# Shaping a nanobody interface against a putative uroporphyrin-III C-methyltransferase

The starting design was a nanobody (VHH) of 120 residues that sat across a helical surface and neighbouring loops of a bacterial protein, a putative uroporphyrin-III C-methyltransferase. Every structure and binding effect described here was predicted by computation rather than measured.

Target sequence: MPIKIKRVYEKPSRDDGYRVLVDRLWPRGIKKEELKFSEWPKVICPSTELRKEFGHKPEKFGMFRTEYKKELKSAEAHDKLAELAERAQDGNVTLLYAARDEEINHAIVLKEVLDKL

Starting nanobody: QVQLQESGGGLVQPGGSLRLSCAASGFTFSLNVMYWVRQAPEKGLEWVSTISFSGKSIYYKDSVKGRFTVSRDNAKNTLYLQMNSLKPEDAAQYYCATDQDIDQKWHLYRGQGTQVTVSS

Co-folded model of the target and the binder:
């Protein structure tokens, strides 16, 4: 099954399946007890350094995408990605993210990587 | 191989309009973020606009907001830049651009460019 992405501020659905928080920092405006998620695998979130360098600047998205994909090739990150891709064979997996732009963000890059596994 | 070919440049008076086109091939256009960038003589490459895969998200350099409109036609693998109210400061070689993951280093692929000249 293809990996799904969803803004963390959208209403949860049973169709979300296994809900994976992929922001390194906790989403603003959500109390920790109020967010429903199955896993928060920081090893596949963009590094703090890369997040700061990107700064959500649309002119830097290409640099960000390339560097983030490199971070995802580490052994630990790859193992987590493989686990999530395997889960997606048996049920829905939804990546949760906070960014306002639904097409220029790290979750779209992560979905791209996961869908090719 | 990524191939990008820009066209539609020319000479216009201040306040005039031009429409640039960019024909794309050698990659899946509809899955790639596209950019317009420009370069004036003896200056570095300057970002002008970014448009997301579907065209739902569009960003402009502040100095061109309200005057330039980027669009894309994913069925025709074509990117467009409508430039209105052109100013002498907009004169430059204009390039459409995208990036690819082939070499594991960030690299912006662009075409040969098309010249925009604004004469007073």
């Amino acid at each position: 099954m293809p990996i799904k992405i969803k803004r963390v501020y959208e209403k949860p659905s049973r169709d979300d399946g296994y809900r994976v928080l992929v922001d390194r920092l906790w989403p603003r405006g959500i109390k920790k007890e109020e967010l429903k998620f199955s896993e928060w695998p920081k090893v596949i979130c963009p590094s703090t350094e890369l997040r700061k360098e990107f700064g959500h600047k649309p002119e830097k998205f290409g640099m960000f995408r390339t560097e983030y994909k490199k971070e995802l090739k580490s052994a630990e990150a790859h193992d987590k990605l493989a686990e999530l891709a395997e889960r997606a064979q048996d049920g829905n997996v939804t990546l949760l993210y906070a960014a306002r732009d639904e097409e220029i963000n790290h979750a779209i890059v992560l979905k791209e990587v996961l869908d090719k596994l | 191989q990524v191939q990008l070919q820009e066209s539609g440049g020319g000479l216009v008076q201040p306040g005039g309009s031009l429409r640039l086109s960019c024909a794309a091939s050698g990659f899946t256009f509809s899955l790639n973020v596209m950019y317009w960038v420009r370069q004036a003589p003896e200056k570095g490459l300057e970002w002008v606009s970014t448009i997301s895969f579907s065209g739902k998200s569009i960003y402009y350099k502040d100095s061109v907001k309200g005057r330039f409109t980027v669009s894309r036609d994913n069925a025709k693998n074509t990117l467009y830049l409508q430039m209105n109210s052109l100013k002498p400061e907009d004169a430059a070689q204009y390039y459409c651009a995208t990036d690819q993951d082939i070499d594991q280093k960030w690299h912006l692929y662009r075409g040969q460019g098309t010249q925009v000249t604004v004469s007073s």

Residues are numbered sequentially along each chain, without an antibody numbering scheme.

Of the binder's three complementarity-determining regions (CDRs), CDR2 lay against an acidic target loop. Binder residues S52, F53 and S54 hydrogen-bonded to the target's E103, while S57 and Y59 hydrogen-bonded to the target's D101. Nearby, the binder's T50, Y59 and framework residue W47 gathered around the target's P58.

CDR1 and CDR3 met the helical surface. In CDR1, V33 rested against the target's F61, and Y35 hydrogen-bonded to the backbone of the target's G62. In CDR3, W106 covered target residues G62, M63 and T66, while D99 formed a salt bridge with the target's R65. The binder had a D101 of its own, which paired with the target's R65 and K69.

Each mutant was made from the best design so far, called the reference, and compared with it.

## CDR2 at the acidic loop

The change S52→Q brought a steep decline in predicted affinity from the reference. Serine had hydrogen-bonded to the target's E103 and fitted against both E103 and I104. The mutant could not be placed on the target with confidence, so its contacts were unknown, but glutamine may have been too long for the space.

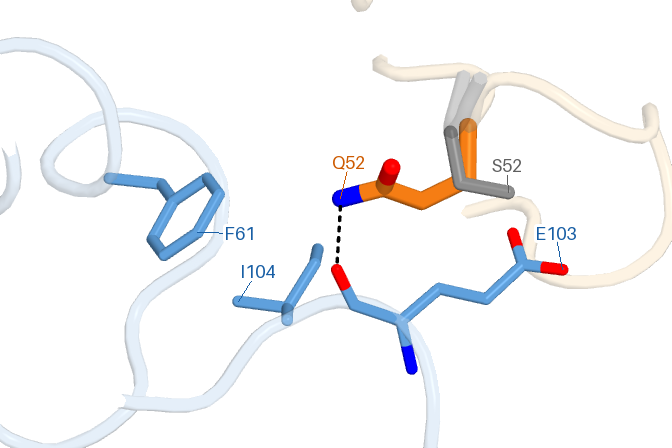
The S52→Q change, with the old side chain in gray, the new one in orange, and target residues F61, E103 and I104 in blue. The close-ups each come from a single predicted structure, whose polar contacts are dashed; the text goes by what most predictions agree on, which may be fewer bonds.

With S52→E, computed affinity was far lower than the reference's. Again, no reliable binding arrangement emerged. Glutamate would bring a negative charge beside the target's E103, but neutral glutamine had also fared badly, so extra length or the loss of the serine hydroxyl was the likelier shared cause.

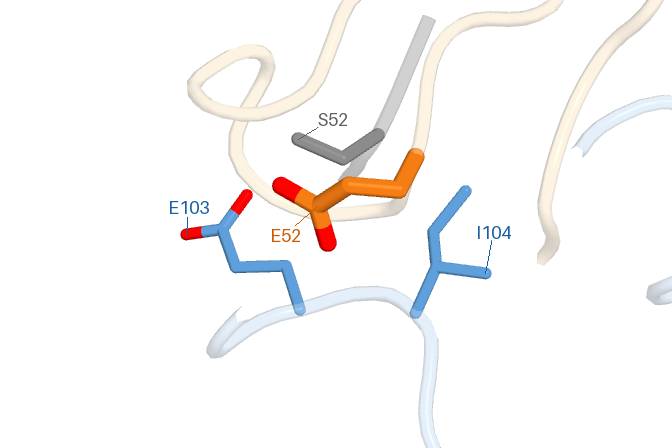
The S52→E change beside target residues E103 and I104.

## CDR3 along the helix

The binder's D101→E mutant was predicted to bind about as tightly as the reference. Aspartate had formed salt bridges with the target's R65 and K69, whereas the longer glutamate kept the K69 bridge and leaned on T66. Elsewhere, the binder's Y35 lost its hydrogen bond to the target's G62. The position appeared to accept either acid, despite the rearranged contacts.

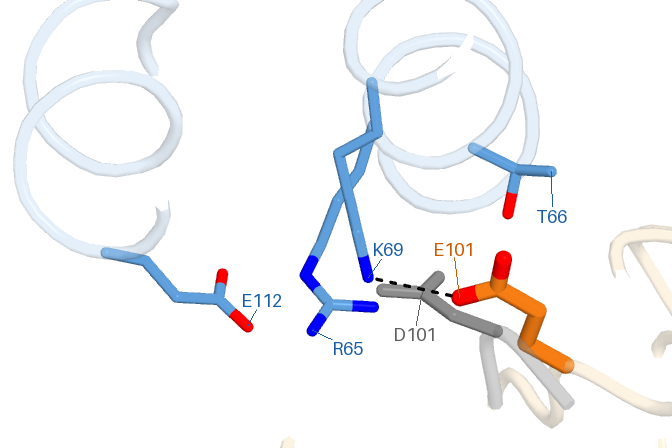
The binder's D101→E change with target residues R65, T66, K69 and E112.

For K105→D, binding was expected to be on par with the reference's. Lysine had only grazed the target's T66 and K70, and aspartate did the same. Reversing a charge near a target lysine can look attractive, but this side chain was probably too loosely engaged for its charge to matter.

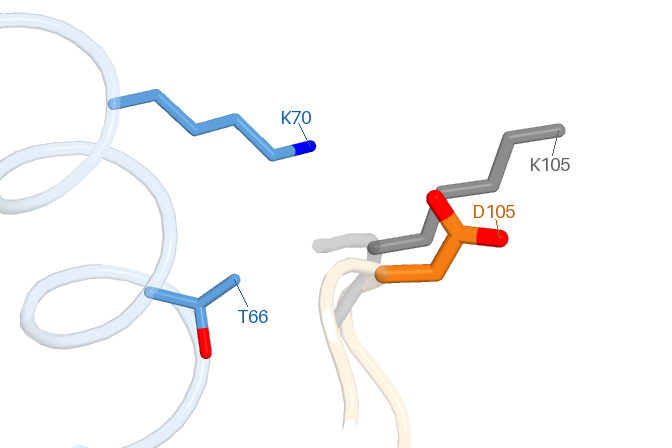
The K105→D change near target residues T66 and K70.

In silico, W106→Y improved affinity over the reference, and the mutant became the new reference. Tyrosine covered the same target residues as tryptophan had, G62, M63 and T66, so the contacts alone did not explain the gain. Glycine leaves a shallow patch on a helix where an aromatic ring can lie, and the smaller ring may have settled there more comfortably.

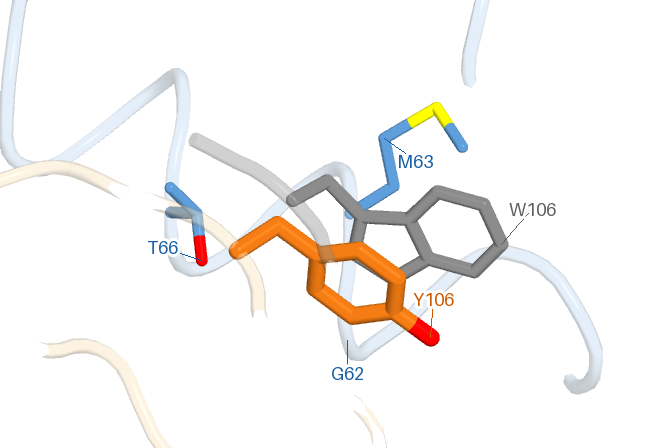
The W106→Y change against target residues G62, M63 and T66.

## Positions 32 and 58 in CDR1 and CDR2

N32→Y produced no real departure from the reference in predicted affinity. Asparagine had made no lasting contact with the target, and tyrosine merely brushed the target's R65. The backbone hydrogen bond from the binder's Q104 to the target's K70 disappeared, with no evident net cost. The added ring apparently found little surface to bury.

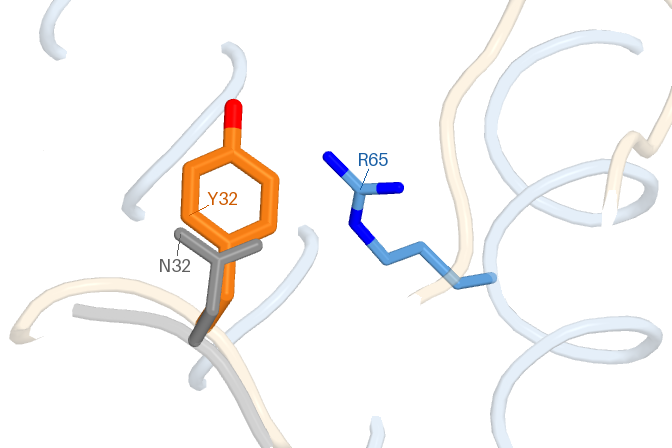
The N32→Y change near target residue R65.

The I58→K mutant had a computed affinity similar to the reference's, which left the reference as it was. Neither side chain made steady contact with the target. Elsewhere, the binder's V33 gained contact with the target's I104, and the binder's K56 lost contact with the target's E103. These shifts were presumably small or offsetting.

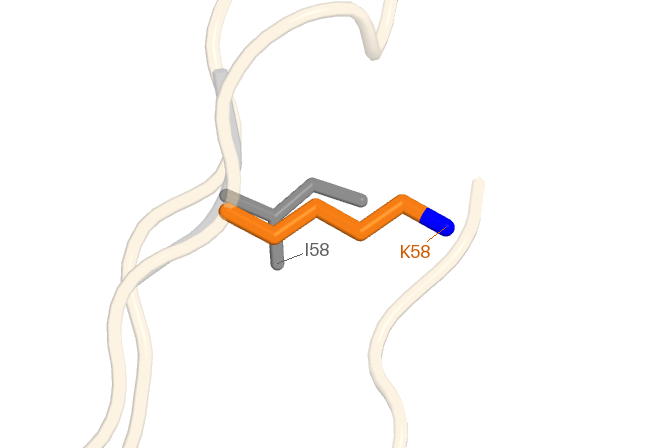
The I58→K change, with no target residue close enough to be drawn.

## Polar contacts in CDR3 and CDR2

The binder's D101→Q change made it a looser predicted binder than the reference. The salt bridges to the target's R65 and K69 gave way to glancing contact with T66 and K69, and the binder's Q104 no longer rested on the target's K73. Glutamine is nearly the same size as the glutamate tolerated earlier, so the comparison pointed to negative charge as the useful property here.

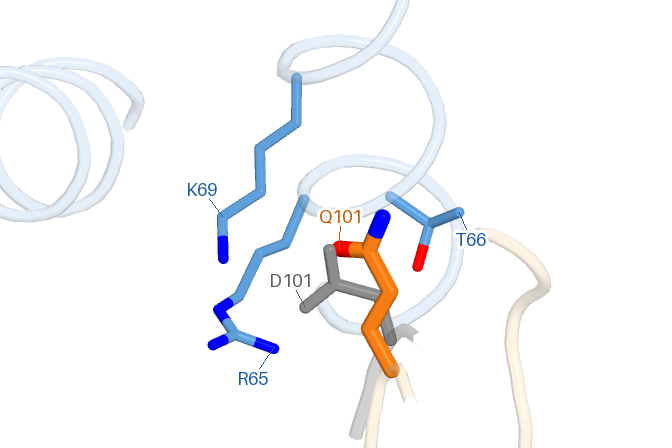
The binder's D101→Q change with target residues R65, T66 and K69.

For S54→G, binding was expected to be weaker than the reference's. Serine had held the target's E103 through both backbone and side chain, while glycine kept only the backbone hydrogen bond. The missing hydroxyl was the simplest explanation, although glycine may also have made the loop more flexible.

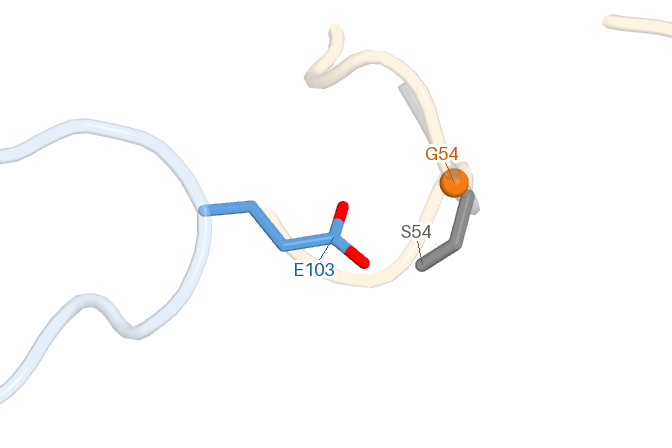
The S54→G change beside target residue E103.

In silico, S54→H sharply reduced affinity relative to the reference. Histidine preserved both kinds of hydrogen bond to the target's E103 and added packing against it. Farther away, however, the binder's Y35 lost its bond to the target's G62, and the binder's D99 lost its bridge to the target's R65, although V33 gained contact with the target's I104. Accommodating the ring may have shifted the whole binder. Together with the glycine mutant, this suggested that position 54 needed a side chain both small and able to hydrogen-bond.

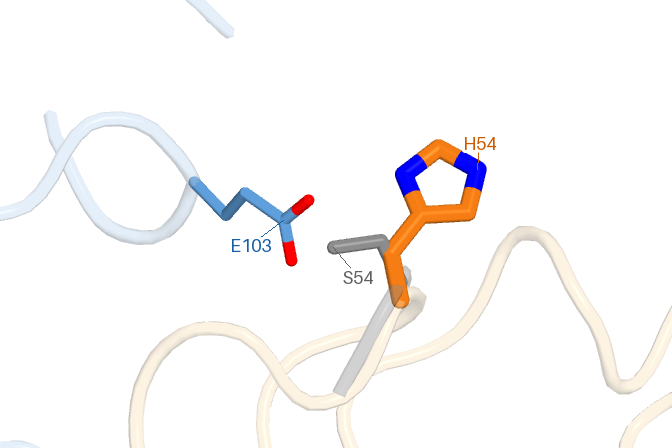
The S54→H change beside target residue E103.

D99→S gave a predicted improvement over the reference and was carried forward. Aspartate had pressed against the target's G62 and formed a salt bridge with R65. Serine only skimmed G62, while the binder's V33 gained contact with the target's I104. That contact had also appeared in mutants that did not improve, so it was unlikely to be the whole explanation. A charged group must shed water to enter an interface, and this salt bridge may not have repaid the cost.

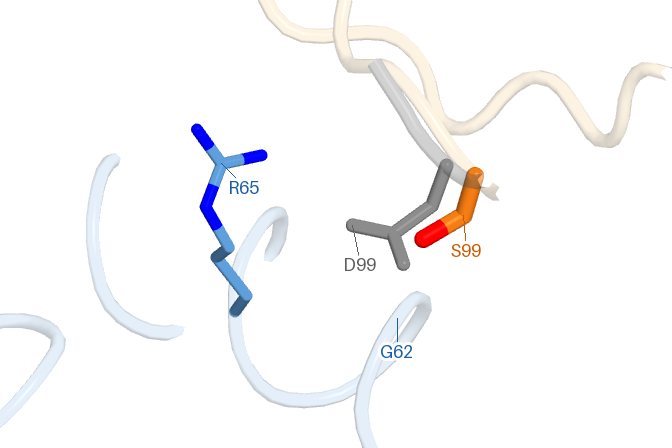
The D99→S change with target residues G62 and R65.

With I58→K and Q104→D together, computed affinity was higher than the reference's, and both changes were kept. Position 58 still had no steady contact with the target. At position 104, glutamine had lain against the target's K70 and K73 and made a backbone hydrogen bond to K70. Aspartate kept the packing, lost that bond and formed a salt bridge with K73. The binder's T50 also gained a hydrogen bond to the backbone of the target's P58. Because I58→K alone had made little difference, the new charge pair was a plausible source of the gain, but Q104→D was never tested by itself.

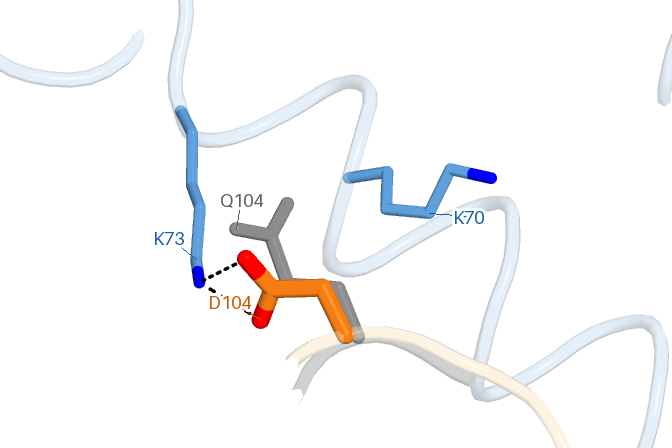
The Q104→D change with target residues K70 and K73.

## Around the target's D101, G62 and P58

The S57→L mutant was modelled as a far looser binder than the reference. Serine had hydrogen-bonded to the target's D101, whereas leucine could only lie against it. The bond from the binder's T50 to the target's P58 was also lost. Replacing a hydroxyl with hydrocarbon probably left the target's carboxylate partly shielded from water and short of a polar partner.

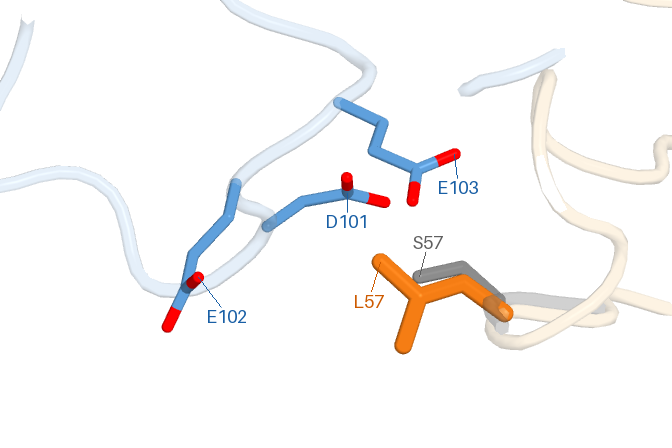
The S57→L change beside target residues D101, E102 and E103.

For S99→D combined with K105→Q, binding was expected to be weaker than the reference's. The restored aspartate sat more closely against the target's G62 than serine had, but did not recover the bridge to R65. Glutamine at position 105 grazed the target's T66 and K70, where lysine had grazed only T66, and the binder's D104 lost its packing against K70. The earlier single changes made position 99 the likelier cause, although this mutant could not separate the two effects.

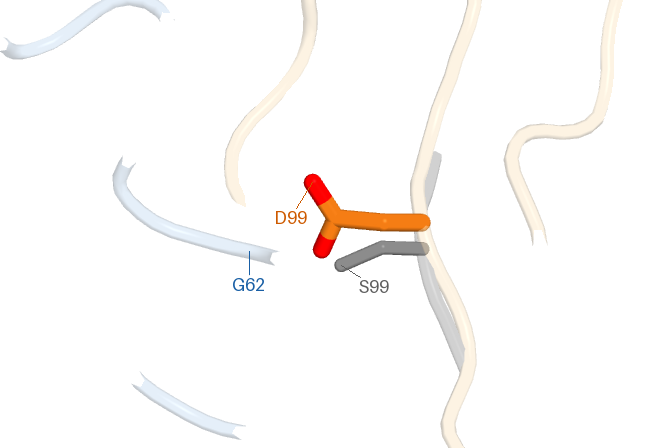
The S99→D change near target residue G62.

In silico, the pair T50→L and Y59→F lowered affinity relative to the reference. Threonine had touched the target's P58 and hydrogen-bonded to its backbone, whereas leucine contacted the target's I104 instead. Phenylalanine kept tyrosine's contact with P58 but lost both the packing against I104 and the hydrogen bond to the target's D101. Each change removed a bonding hydroxyl, and either or both could have caused the decline.

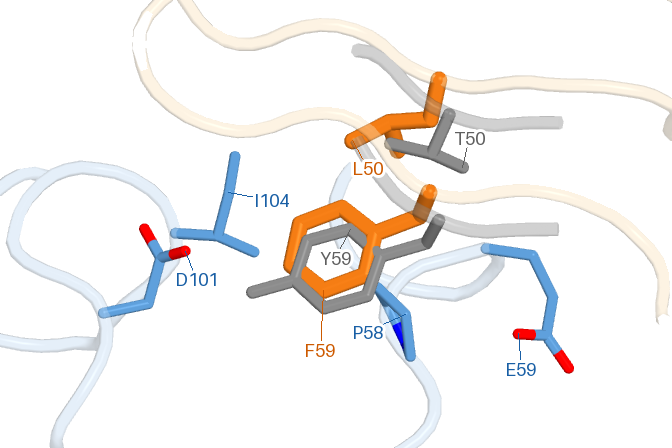
The T50→L and Y59→F changes with target residues P58, E59, D101 and I104.

## The CDR2 turn

G55→F brought a large decline in predicted affinity from the reference. Both residues made only faint contact with the target's E103, and the binder's T50 lost its hydrogen bond to the target's P58. The contacts hardly accounted for so large an effect. Glycine can adopt backbone angles that strain other residues, so phenylalanine may have distorted the turn that presented its neighbours to the acidic loop.

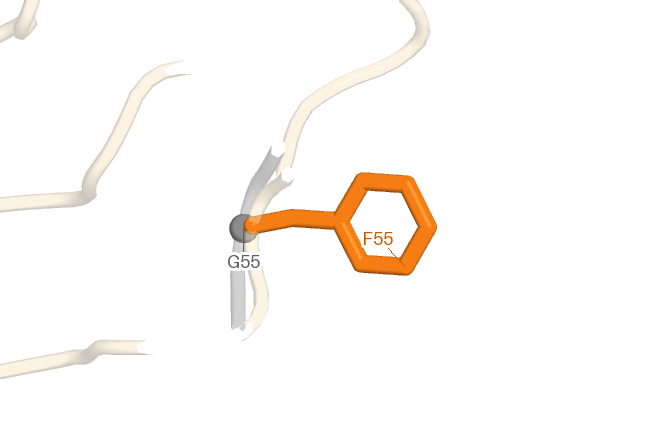
The G55→F change, with no target residue close enough to be drawn.

## The interface as a whole

The best design of the series carried I58→K, D99→S, Q104→D and W106→Y. It ranked far above the starting design in predicted binding, and its interface was modelled with confidence.

Final nanobody: QVQLQESGGGLVQPGGSLRLSCAASGFTFSLNVMYWVRQAPEKGLEWVSTISFSGKSKYYKDSVKGRFTVSRDNAKNTLYLQMNSLKPEDAAQYYCATSQDIDDKYHLYRGQGTQVTVSS

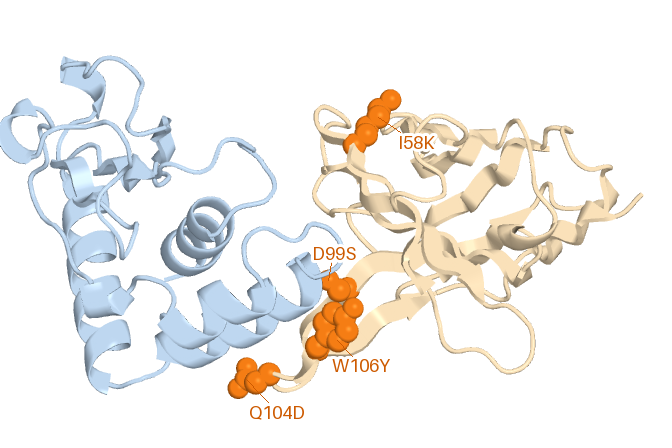
The whole final complex, with the target in pale blue, the binder in pale orange and the side chains that differ from the start as orange spheres.

At the target's acidic loop, the predictions favored small hydrogen-bond donors in CDR2: S52 and S54 facing the target's E103 and S57 facing its D101, with glycine kept at position 55. They also favored keeping the hydroxyl-bearing pair T50 and Y59 beside the target's P58 and D101. Binder residues V33, Y35, W47 and F53 supplied further contacts but were never varied.

Along the helix, the predictions favored an acid at binder position 101, facing the target's R65 and K69, and probably another at 104, facing K73. Near the target's G62, they preferred tyrosine to tryptophan at binder position 106 and neutral serine to aspartate at 99. Binder positions 32, 58 and 105 tolerated the single changes tried.

The changes to avoid were those that added bulk at binder positions 52, 54, 55 or 57, which carried the largest predicted penalties, followed by those that stripped bonding hydroxyls from CDR2 or removed the negative charge at binder position 101.